Sequence changes in a three-part minibinder against a WD40 repeat protein

The target was a WD40 repeat domain-containing protein from Nonomuraea wenchangensis, and the binder was a 63-residue minibinder.

Target sequence: MWDVASGAELLRVTGGSQMNCVSFSPDGRHLATAGCLDKTARIWDADTGTEVLKVVHEAYVASVAFSPDGRHLATASLRTAEIWDATSGSELFTMNHPEEDQRMGMTGVAFSADGRRVVTVRTSARIHLWQLPEI

Starting binder sequence: SPLEFPPPGQPVEVDPDDPEAVAEAVAELERMIREAREAGDPEAERRFFLLLRRFLDLYEALQ

Computed backbone of the complex, before any changes:
């Protein structure tokens, strides 16, 4: 059974270096997690711990983040970051990163406070700054 | 002005071998942290702070 306390326990187990693996929705009703061993990101009901949504990425998902209004989820994997509709799970926008080493991946993704911009950081110390289309 | 976000679908890549671009990217991340603080969004503030720290750790390792 999943709950808010379980999310805090997950952060402790990962040693903090995986802080980008978990994100609460702004209203606290949902929790998003990156599948550390698979190609998924999942959204859970924070009160009941039941899975509400699963999105499948093309590669290992290293980071997840909700948008400030909770309507969107960002996921970051080896070569791409994706924006998903947080209710339907529909893929809305793909952030394709140029120049990829097979072993280089993402270490983080975050929305700006207005939800219109995204920053991605790669393990190669490359930063990409994105302006989202209207979604 | 310094780094501007590009049109949708066209990212700006900040190459760690370009120290002026790095300085501008750090400044932009710091602006995003302040914007999140002013908007009362502690989750966004924390996430940008962690991204900046992670970037700086990686950047220092390259030096």
């Amino acid at each position: 059974m999943w709950d808010v306390a379980s999310g805090a326990e997950l952060l402790r187990v990962t040693g903090g270096s995986q802080m980008n693996c978990v994100s609460f929705s702004p209203d606290g009703r949902h929790l998003a997690t990156a599948g550390c061993l698979d190609k998924t990101a999942r959204i859970w009901d924070a009160d009941t711990g039941t899975e509400v949504l699963k999105v499948v990425h093309e590669a290992y998902v290293a980071s997840v983040a909700f948008s400030p209004d909770g309507r969107h989820l960002a996921t970051a994997s080896l070569r791409t970051a994706e924006i998903w509709d947080a209710t339907s799970g529909s893929e809305l926008f793909t952030m394709n990163h140029p120049e990829e080493d097979q072993r280089m991946g993402m270490t983080g993704v975050a929305f700006s406070a207005d939800g219109r911009r995204v920053v991605t950081v790669r393990t190669s110390a490359r930063i990409h700054l994105w302006q989202l289309p209207e979604i | 002005s310094p780094l501007e976000f590009p049109p949708p679908g066209q990212p700006v890549e900040v190459d760690p071998d370009d120290p002026e671009a790095v300085a501008e990217a750090v400044a932009e991340l710091e602006r995003m942290i302040r914007e999140a603080r002013e908007a009362g969004d502690p989750e966004a503030e924390r996430r940008f702070f962690l991204l900046l720290r992670r970037f700086l750790d990686l950047y220092e390792a390259l030096q």

Everything reported here, structures and outcomes alike, was computed by modelling the complexes and judging their interfaces; nothing was measured. WD40 repeats typically fold into a propeller of beta sheets.

The starting binder met the target with three parts. Its N-terminal loop and a short strand ran along target residues Ile127 to Leu129, where Val12 and Val14 made backbone-to-backbone hydrogen bonds. Helix 1 placed Leu29 and Met32 on target Val119, with Glu28 in a salt bridge to target Arg117. Helix 2 contributed Arg47, Phe48, Leu51, Phe55 and Leu58, which covered a largely nonpolar patch that included target Ala110, Val119, Val121 and Ala125. This design was the first baseline, and each mutant was compared with the best design at that point.

The first mutant carried tyrosine in place of Phe5 and methionine in place of Gly9, both in the N-terminal loop. Phe5 had rested on target Arg117 and Gln131, while Gly9 only grazed target Phe93. Together the changes were predicted to hurt binding to the target, and the baseline stayed. The model settled on no reliable placement for this mutant, so its contacts cannot explain the result or separate the two changes.

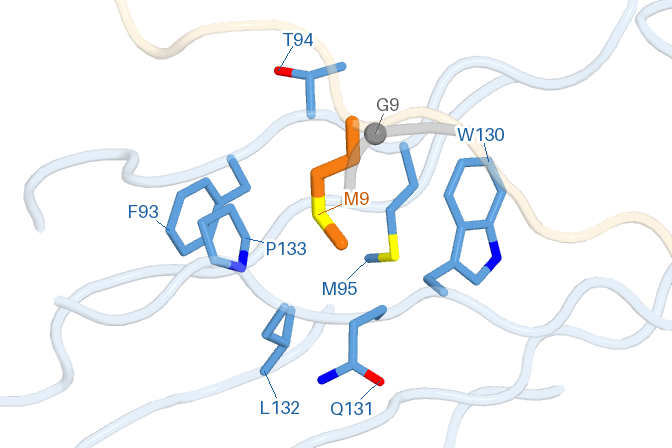
Close-up of methionine in place of Gly9, with the old side chain gray, the new one orange and target residues blue, including Phe93, Trp130 and Gln131. Throughout, dashed lines are the polar contacts of just the one model drawn; the description keeps to bonds found in a majority of the models.

The next mutant changed helix 2 twice, with serine in place of Arg47 and tryptophan in place of Leu58. Arg47 had hydrogen-bonded to target Ser23 and to the backbone of target Val22 and Val64; Leu58 had lain against target Thr123 and Ala125. The mutant's affinity for the target was estimated to be lower than the baseline's, so neither change was kept. Its pose was unreliable. Serine's short side chain probably could not replace arginine's reach, but the tryptophan may also have contributed.

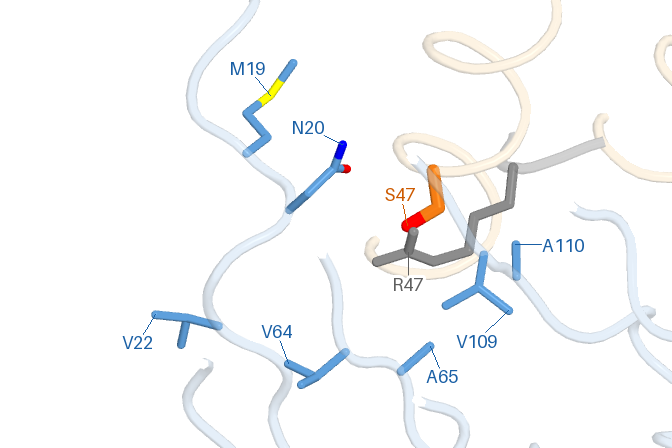
Close-up of serine in place of Arg47, with target residues including Val22, Val64, Ala65 and Ala110.

A single change followed: lysine in place of Asp15, in the loop after the binder's strand. Asp15 had made only slight contact with target Arg126. All told, this mutant was predicted to bind the target far more strongly, and it became the baseline. Lys15 formed a salt bridge with target Glu100, although it also sat near the like-charged Arg126. The gain probably came from pairing opposite charges at Glu100. Elsewhere, Glu13 gained a hydrogen bond to target His128.

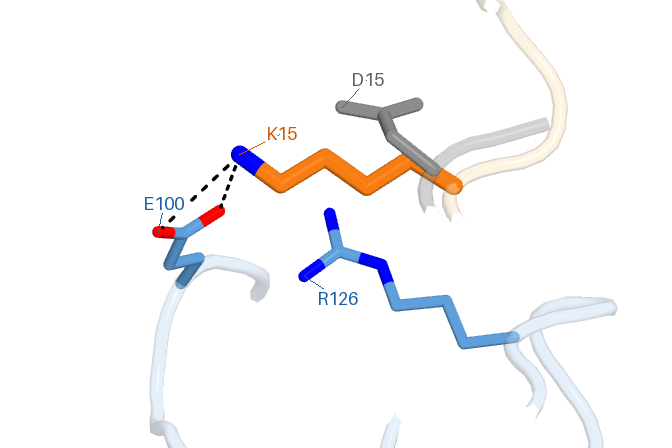
Close-up of lysine in place of Asp15, with target residues Glu100 and Arg126.

Leucine in place of Glu13 and phenylalanine in place of Lys15 were then tried together. Glu13, on the strand, had paired with target Arg126 and hydrogen-bonded to target His128, despite lying near the like-charged Glu100; Lys15 had paired with Glu100. Of the two designs, the baseline was predicted to be much the better binder, and it was retained. No dependable pose emerged. Both changes removed charge from a charged part of the site, which probably cost the salt bridges, though their shares are unknown.

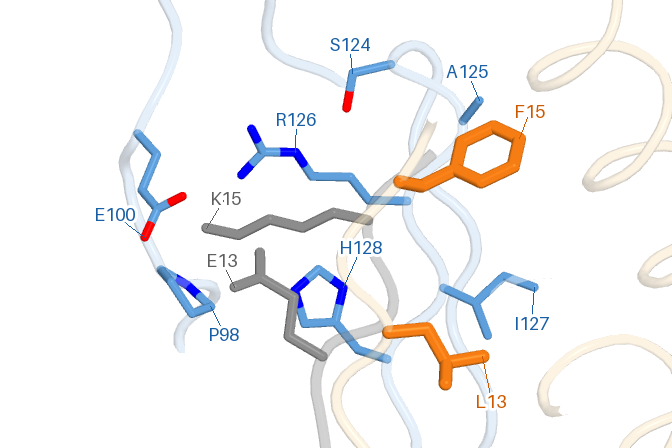
Close-up of leucine in place of Glu13 and phenylalanine in place of Lys15, the mutant laid onto the earlier design's pose, with target residues including Glu100, Arg126 and His128.

Another pair put phenylalanine in place of Pro16 and arginine in place of Glu43. Pro16, in the loop, had touched target Ala125, and Glu43, on helix 2, had hydrogen-bonded to target Ser23. The pair was predicted to hurt binding to the target badly, and the baseline was unchanged. The modelled complex was again unreliable. The proline was replaced by a much larger side chain and the glutamate by one of opposite charge; either could have been responsible.

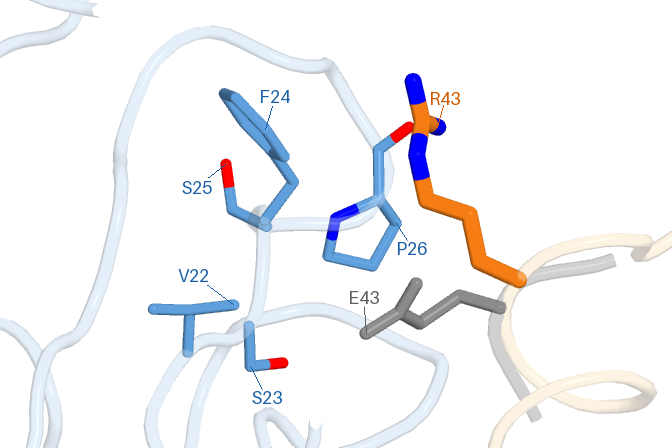
Close-up of arginine in place of Glu43, the mutant laid onto the earlier design's pose, with target residues including Val22, Ser23 and Phe24.

The next mutant had leucine in place of Pro6, which had no steady contact with the target, and tryptophan in place of Leu50, a helix 2 residue resting on target Met19. Its affinity for the target was estimated to be higher than the baseline's, and both changes were carried forward. Trp50 covered target Met19, Asn20 and Thr107, whereas Leu6 only brushed Gln131. The broader aromatic surface at position 50 is the likelier source of the gain, although the two changes were not tested apart. Some contacts were lost, including the hydrogen bond from Arg47 to target Ser63.

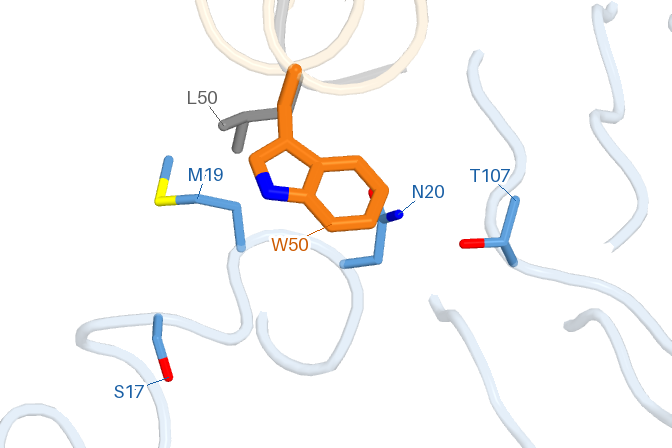
Close-up of tryptophan in place of Leu50, with target residues including Met19, Asn20 and Thr107.

Aspartate in place of Leu29 was tested alone. Leu29 sat on helix 1 against target Val119. All told, this mutant was predicted to bind the target far more weakly, and the baseline stood. It had no trustworthy pose. A charged side chain is a poor match for the nonpolar Val119, which probably explains the loss.

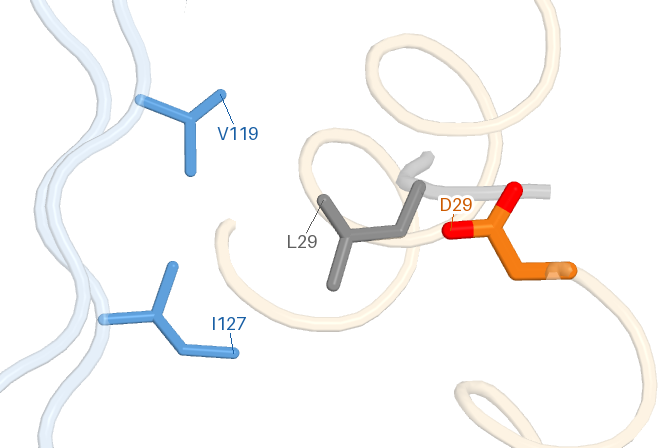
Close-up of aspartate in place of Leu29, the mutant laid onto the earlier design's pose, with target residues Val119 and Ile127.

The same position was then given methionine in place of Leu29, together with histidine in place of Asp41, in the loop between the helices. Leu29 still rested on target Val119, and Asp41 lay only at the edge of target Pro68. Of the two designs, the mutant was predicted to be the better binder, and it became the baseline. Met29 kept the contact with Val119, while His41 settled against target Pro68 and Ala113. The added contact at position 41 may account for the gain, but the two changes were not separated.

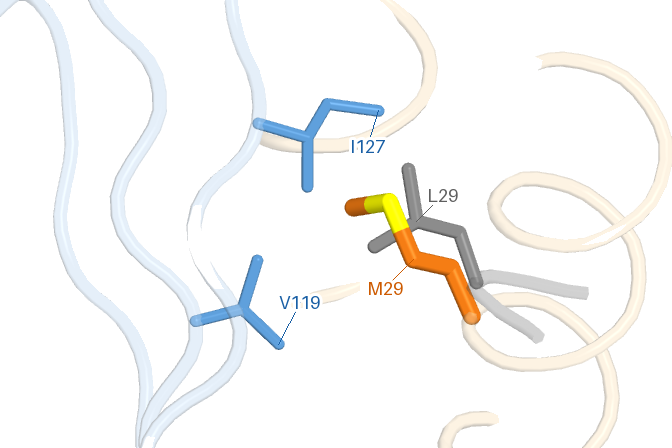
Close-up of methionine in place of Leu29, with target residues Val119 and Ile127.

Glutamate in place of Asp17 was combined with alanine in place of Arg47. Asp17 had no steady contact with the target. Arg47 hydrogen-bonded to the backbone of target Met19, Val22 and Val64 and lay against Met19, Ala65 and Ala110. The pair was predicted to leave binding to the target about the same, and neither change was adopted. Ala47 only grazed Ala110, and Glu17 still touched nothing steadily. Why losing the arginine's contacts cost so little is not clear from the model.

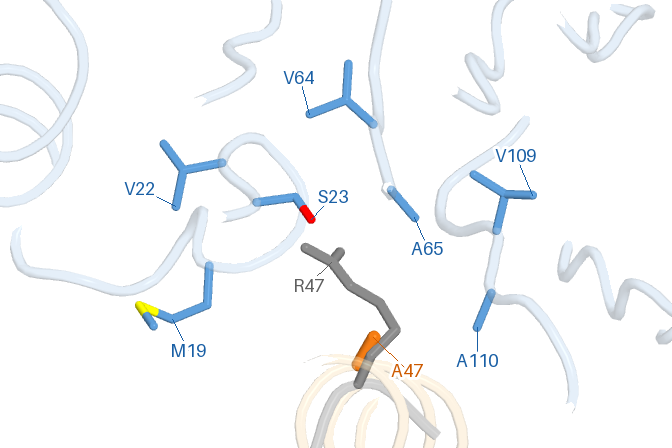
Close-up of alanine in place of Arg47, beside glutamate at position 17, with target residues including Met19, Val22, Val64 and Ala110.

Alanine in place of Arg47 was tried again, this time with phenylalanine in place of Leu3, a loop residue resting on target Leu129. The mutant's affinity for the target was estimated to be close to the baseline's, which was kept. Phe3 held the contact with Leu129, a plausible result of exchanging one nonpolar side chain for another. Ala47 again made little contact, and the salt bridge from Glu35 to target Arg117 disappeared.

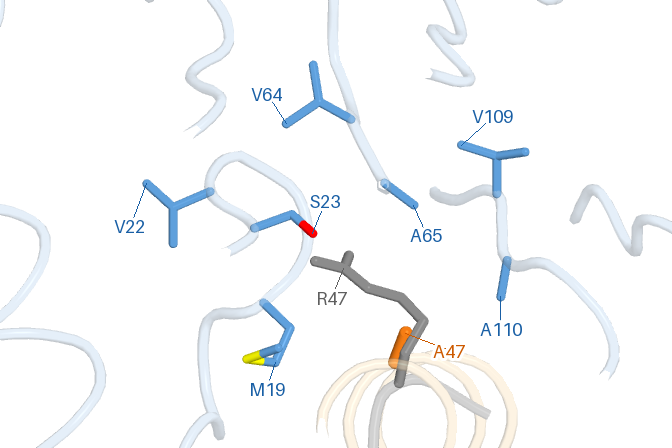
Close-up of alanine in place of Arg47, beside phenylalanine at position 3, with target residues including Met19, Val22, Val64 and Ala110.

Next came leucine in place of Ala36, a helix 1 residue just reaching target Ala113, and alanine in place of Leu58, which lay on target Thr123 and Ala125. All told, this mutant was predicted to bind the target no differently, and the baseline remained. Leu36 spread over target Pro68, Ser112 and Ala113, while Ala58 kept only Ala125. Contact gained at one position may have offset contact lost at the other.

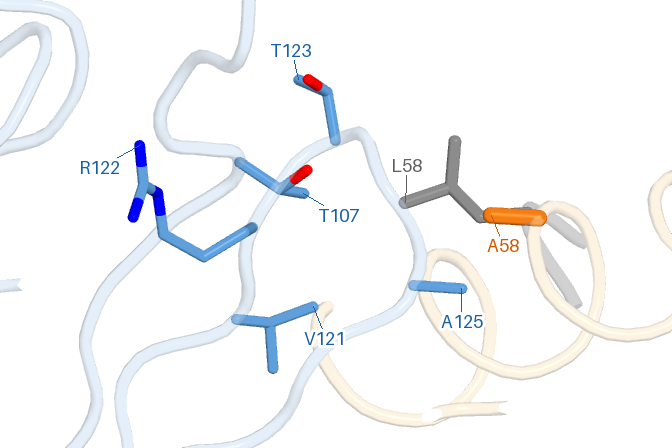
Close-up of alanine in place of Leu58, with target residues including Thr107, Thr123 and Ala125.

Tyrosine in place of Gly9 and alanine in place of Val12 altered the loop and strand. Gly9 lightly touched target Phe93, Trp130 and Gln131; Val12 lay on target Leu129 and shared a backbone-to-backbone hydrogen bond with it. Of the two designs, the baseline was predicted to be much the better binder, so the changes were dropped. Tyr9 lay on Phe93 and Gln131, and Ala12 retained both contacts with Leu129. Leu3 and Pro8 each lost a contact, but these shifts do not clearly explain so large a fall.

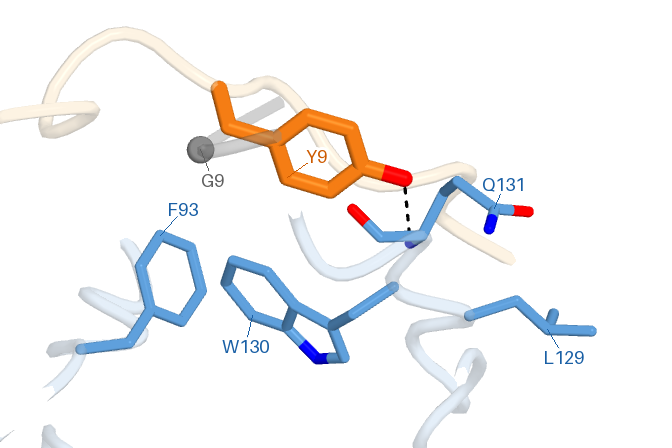
Close-up of tyrosine in place of Gly9, with target residues including Phe93, Trp130 and Gln131.

Two changes near the end of helix 2 followed: valine in place of Leu58, which touched target Thr123 and Ala125, and tyrosine in place of Leu62, which only skimmed target Ser124 and Ala125. Together they were predicted to make no real difference to binding to the target, and the baseline was retained. Val58 kept Ala125 but lost Thr123, and Tyr62 still made only light contact. Valine, though smaller, is also nonpolar, which may be why the change was tolerated.

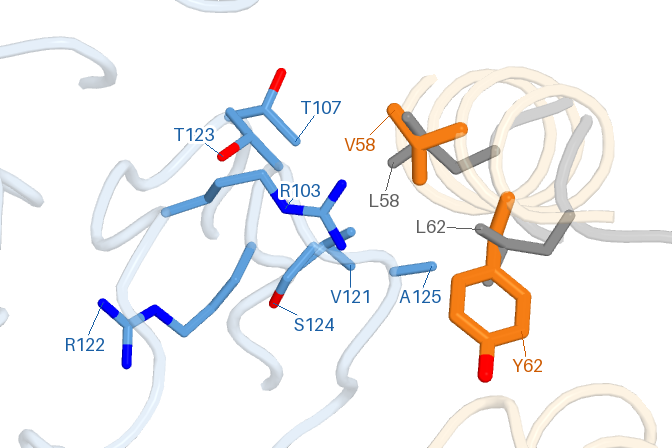
Close-up of valine in place of Leu58 and tyrosine in place of Leu62, with target residues including Arg103, Thr123, Ser124 and Ala125.

Threonine in place of Ala44 was a single change on helix 2, where the alanine lightly touched target Pro68 and Phe111. The mutant's affinity for the target was estimated to be close to the baseline's, and the alanine was kept. Thr44 lay more firmly on Pro68, but this small addition brought no clear predicted benefit.

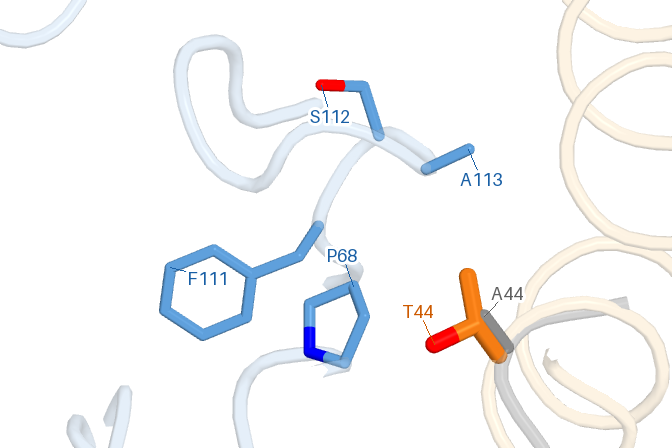
Close-up of threonine in place of Ala44, with target residues including Pro68, Phe111 and Ala113.

Methionine in place of Phe48 and aspartate in place of Leu51 were introduced together on helix 2. Phe48 covered target Ala110, Phe111, Ser112 and Val119; Leu51 lay on Gly108, Val119 and Val121. All told, this mutant was predicted to bind the target far more weakly, and the baseline was unchanged. The pose could not be trusted. Placing a charge at position 51, against nonpolar target residues, was probably harmful, but the loss of the aromatic ring at 48 may have added to it.

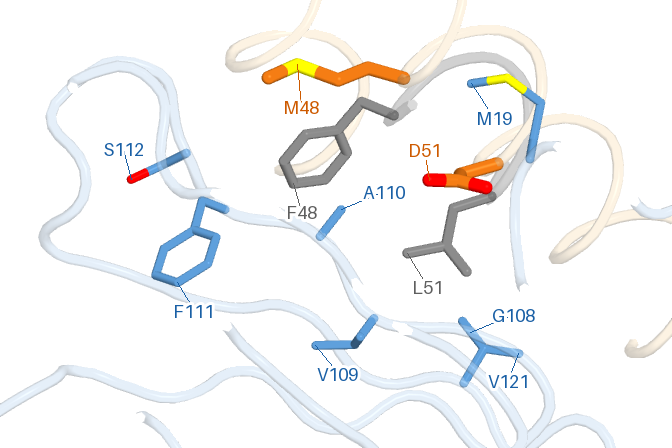
Close-up of aspartate in place of Leu51 and methionine in place of Phe48, the mutant laid onto the earlier design's pose, with target residues including Ala110, Phe111 and Val121.

Tryptophan in place of Gly9 was paired with phenylalanine in place of Ala39. Gly9 lightly touched target Phe93, Trp130 and Gln131, and Ala39, on helix 1, grazed Ala113. Of the two designs, the baseline was predicted to be the better binder, and it stayed. Trp9 had no steady contact and Phe39 still only grazed Ala113. Neither large side chain found a useful surface, which may explain the result.

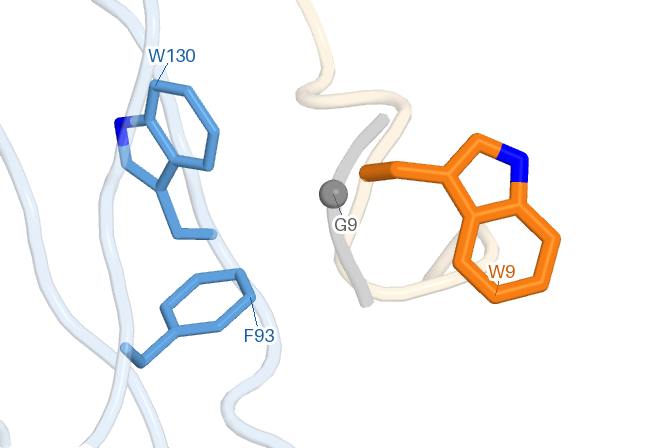
Close-up of tryptophan in place of Gly9, with target residues Phe93 and Trp130.

Tryptophan in place of His41 was joined by lysine in place of Arg47. His41 rested on target Pro68 and Ala113, and Arg47 made its backbone hydrogen bonds and nonpolar contacts as before. The pair was predicted to hurt binding to the target, and both original residues were kept. Trp41 reached target Pro26, Phe66, Ser67 and Pro68 but left Ala113. Lys47 kept the hydrogen bonds but touched less nonpolar surface. These contacts do not settle which change was to blame.

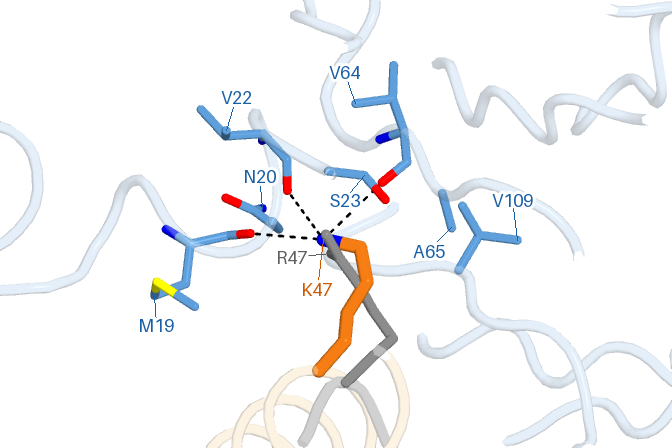
Close-up of lysine in place of Arg47, with target residues including Met19, Val22, Val64 and Ala65.

Lysine in place of Phe55 was tested alone. Phe55 lay on helix 2 against target Val121, Ala125 and Ile127. The mutant's affinity for the target was estimated to be far lower than the baseline's, and the phenylalanine was retained. The model offered no reliable pose. A positive charge probably suited this nonpolar patch badly.

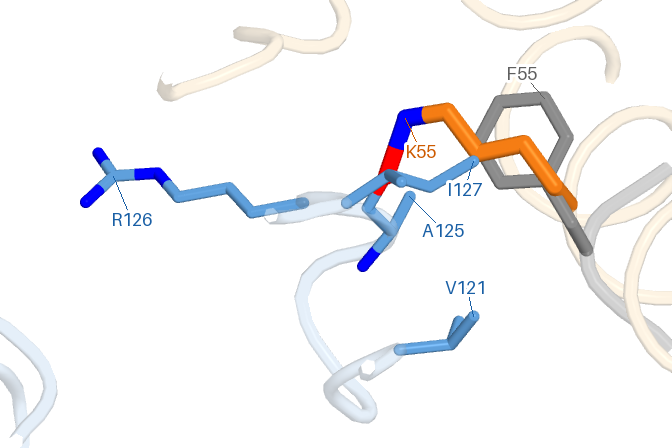
Close-up of lysine in place of Phe55, with target residues including Val121, Ala125 and Ile127.

Glutamate in place of Pro8 was another single change, in the N-terminal loop. Pro8 rested on target Phe93, Leu132 and Pro133. All told, this mutant was predicted to bind the target no differently, so the baseline was kept. Glu8 made no steady contact, which suggests that the proline's contacts contributed little to the predicted binding.

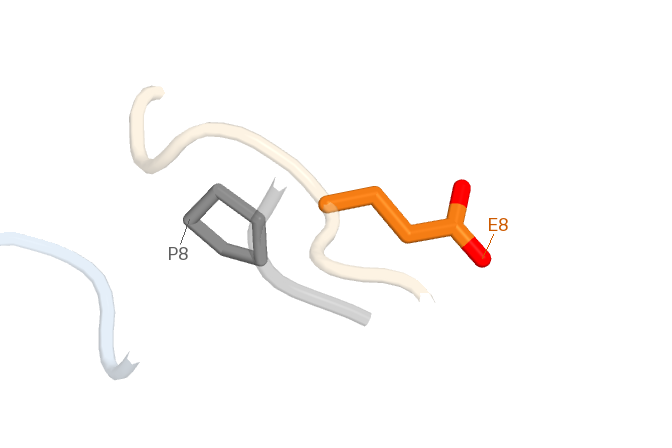
Close-up of glutamate in place of Pro8, the old binder laid onto the new pose, with no target residue close enough to be drawn.

The best design overall was therefore the mutant that added methionine at position 29 and histidine at position 41 to the earlier lysine at 15, leucine at 6 and tryptophan at 50. It was predicted to bind far more strongly than the starting design.

Final binder sequence: SPLEFLPPGQPVEVKPDDPEAVAEAVAEMERMIREAREAGHPEAERRFFWLLRRFLDLYEALQ

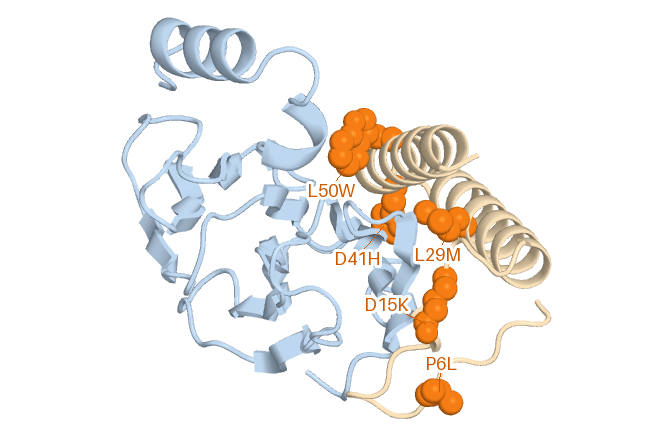
The whole final complex, with the target pale blue, the binder pale orange and the side chains that differ from the start shown as orange spheres.

Taken together, the predictions favor a binder that matches two kinds of surface on this target. The first is nonpolar. Position 29 faces target Val119 and calls for a nonpolar side chain: leucine and methionine both kept that contact, while aspartate alone was predicted to be very damaging. Position 55 faces Val121, Ala125 and Ile127 and favors phenylalanine over lysine, again on the evidence of a single change. Phe48 and Leu51 cover neighboring nonpolar surface and are best left as they are, although they were only changed together. Tryptophan at position 50, over Met19 and Asn20, appears favorable, but it arrived with the change at position 6.

The second surface is charged. Lysine at position 15 can pair with target Glu100, and that change alone brought a large predicted gain. Glutamate at position 13 pairs with target Arg126 and is worth keeping, though its loss was tested only alongside the loss of Lys15. At position 41, histidine was part of an improved pair and tryptophan part of a weaker one, so histidine is the safer choice without being proven the cause.

Other positions looked more forgiving. Glutamate at position 8 and threonine at 44 made little predicted difference on their own. Alanine or valine at position 58 was tolerated within pairs, whereas tryptophan there belonged to a weaker one. Position 47 is less clear: alanine was tolerated in two pairs, but serine and lysine appeared in weaker ones, so its many contacts do not establish that arginine is essential.

The predictions advise against placing charge on the nonpolar patch or removing the charged partners of Glu100 and Arg126. They also give reason for caution about enlarging Gly9, since methionine, tyrosine and tryptophan all appeared in weaker mutants, though always with a second change. Finally, added contact alone was not a dependable guide: several mutants gained contacts without any predicted gain in binding.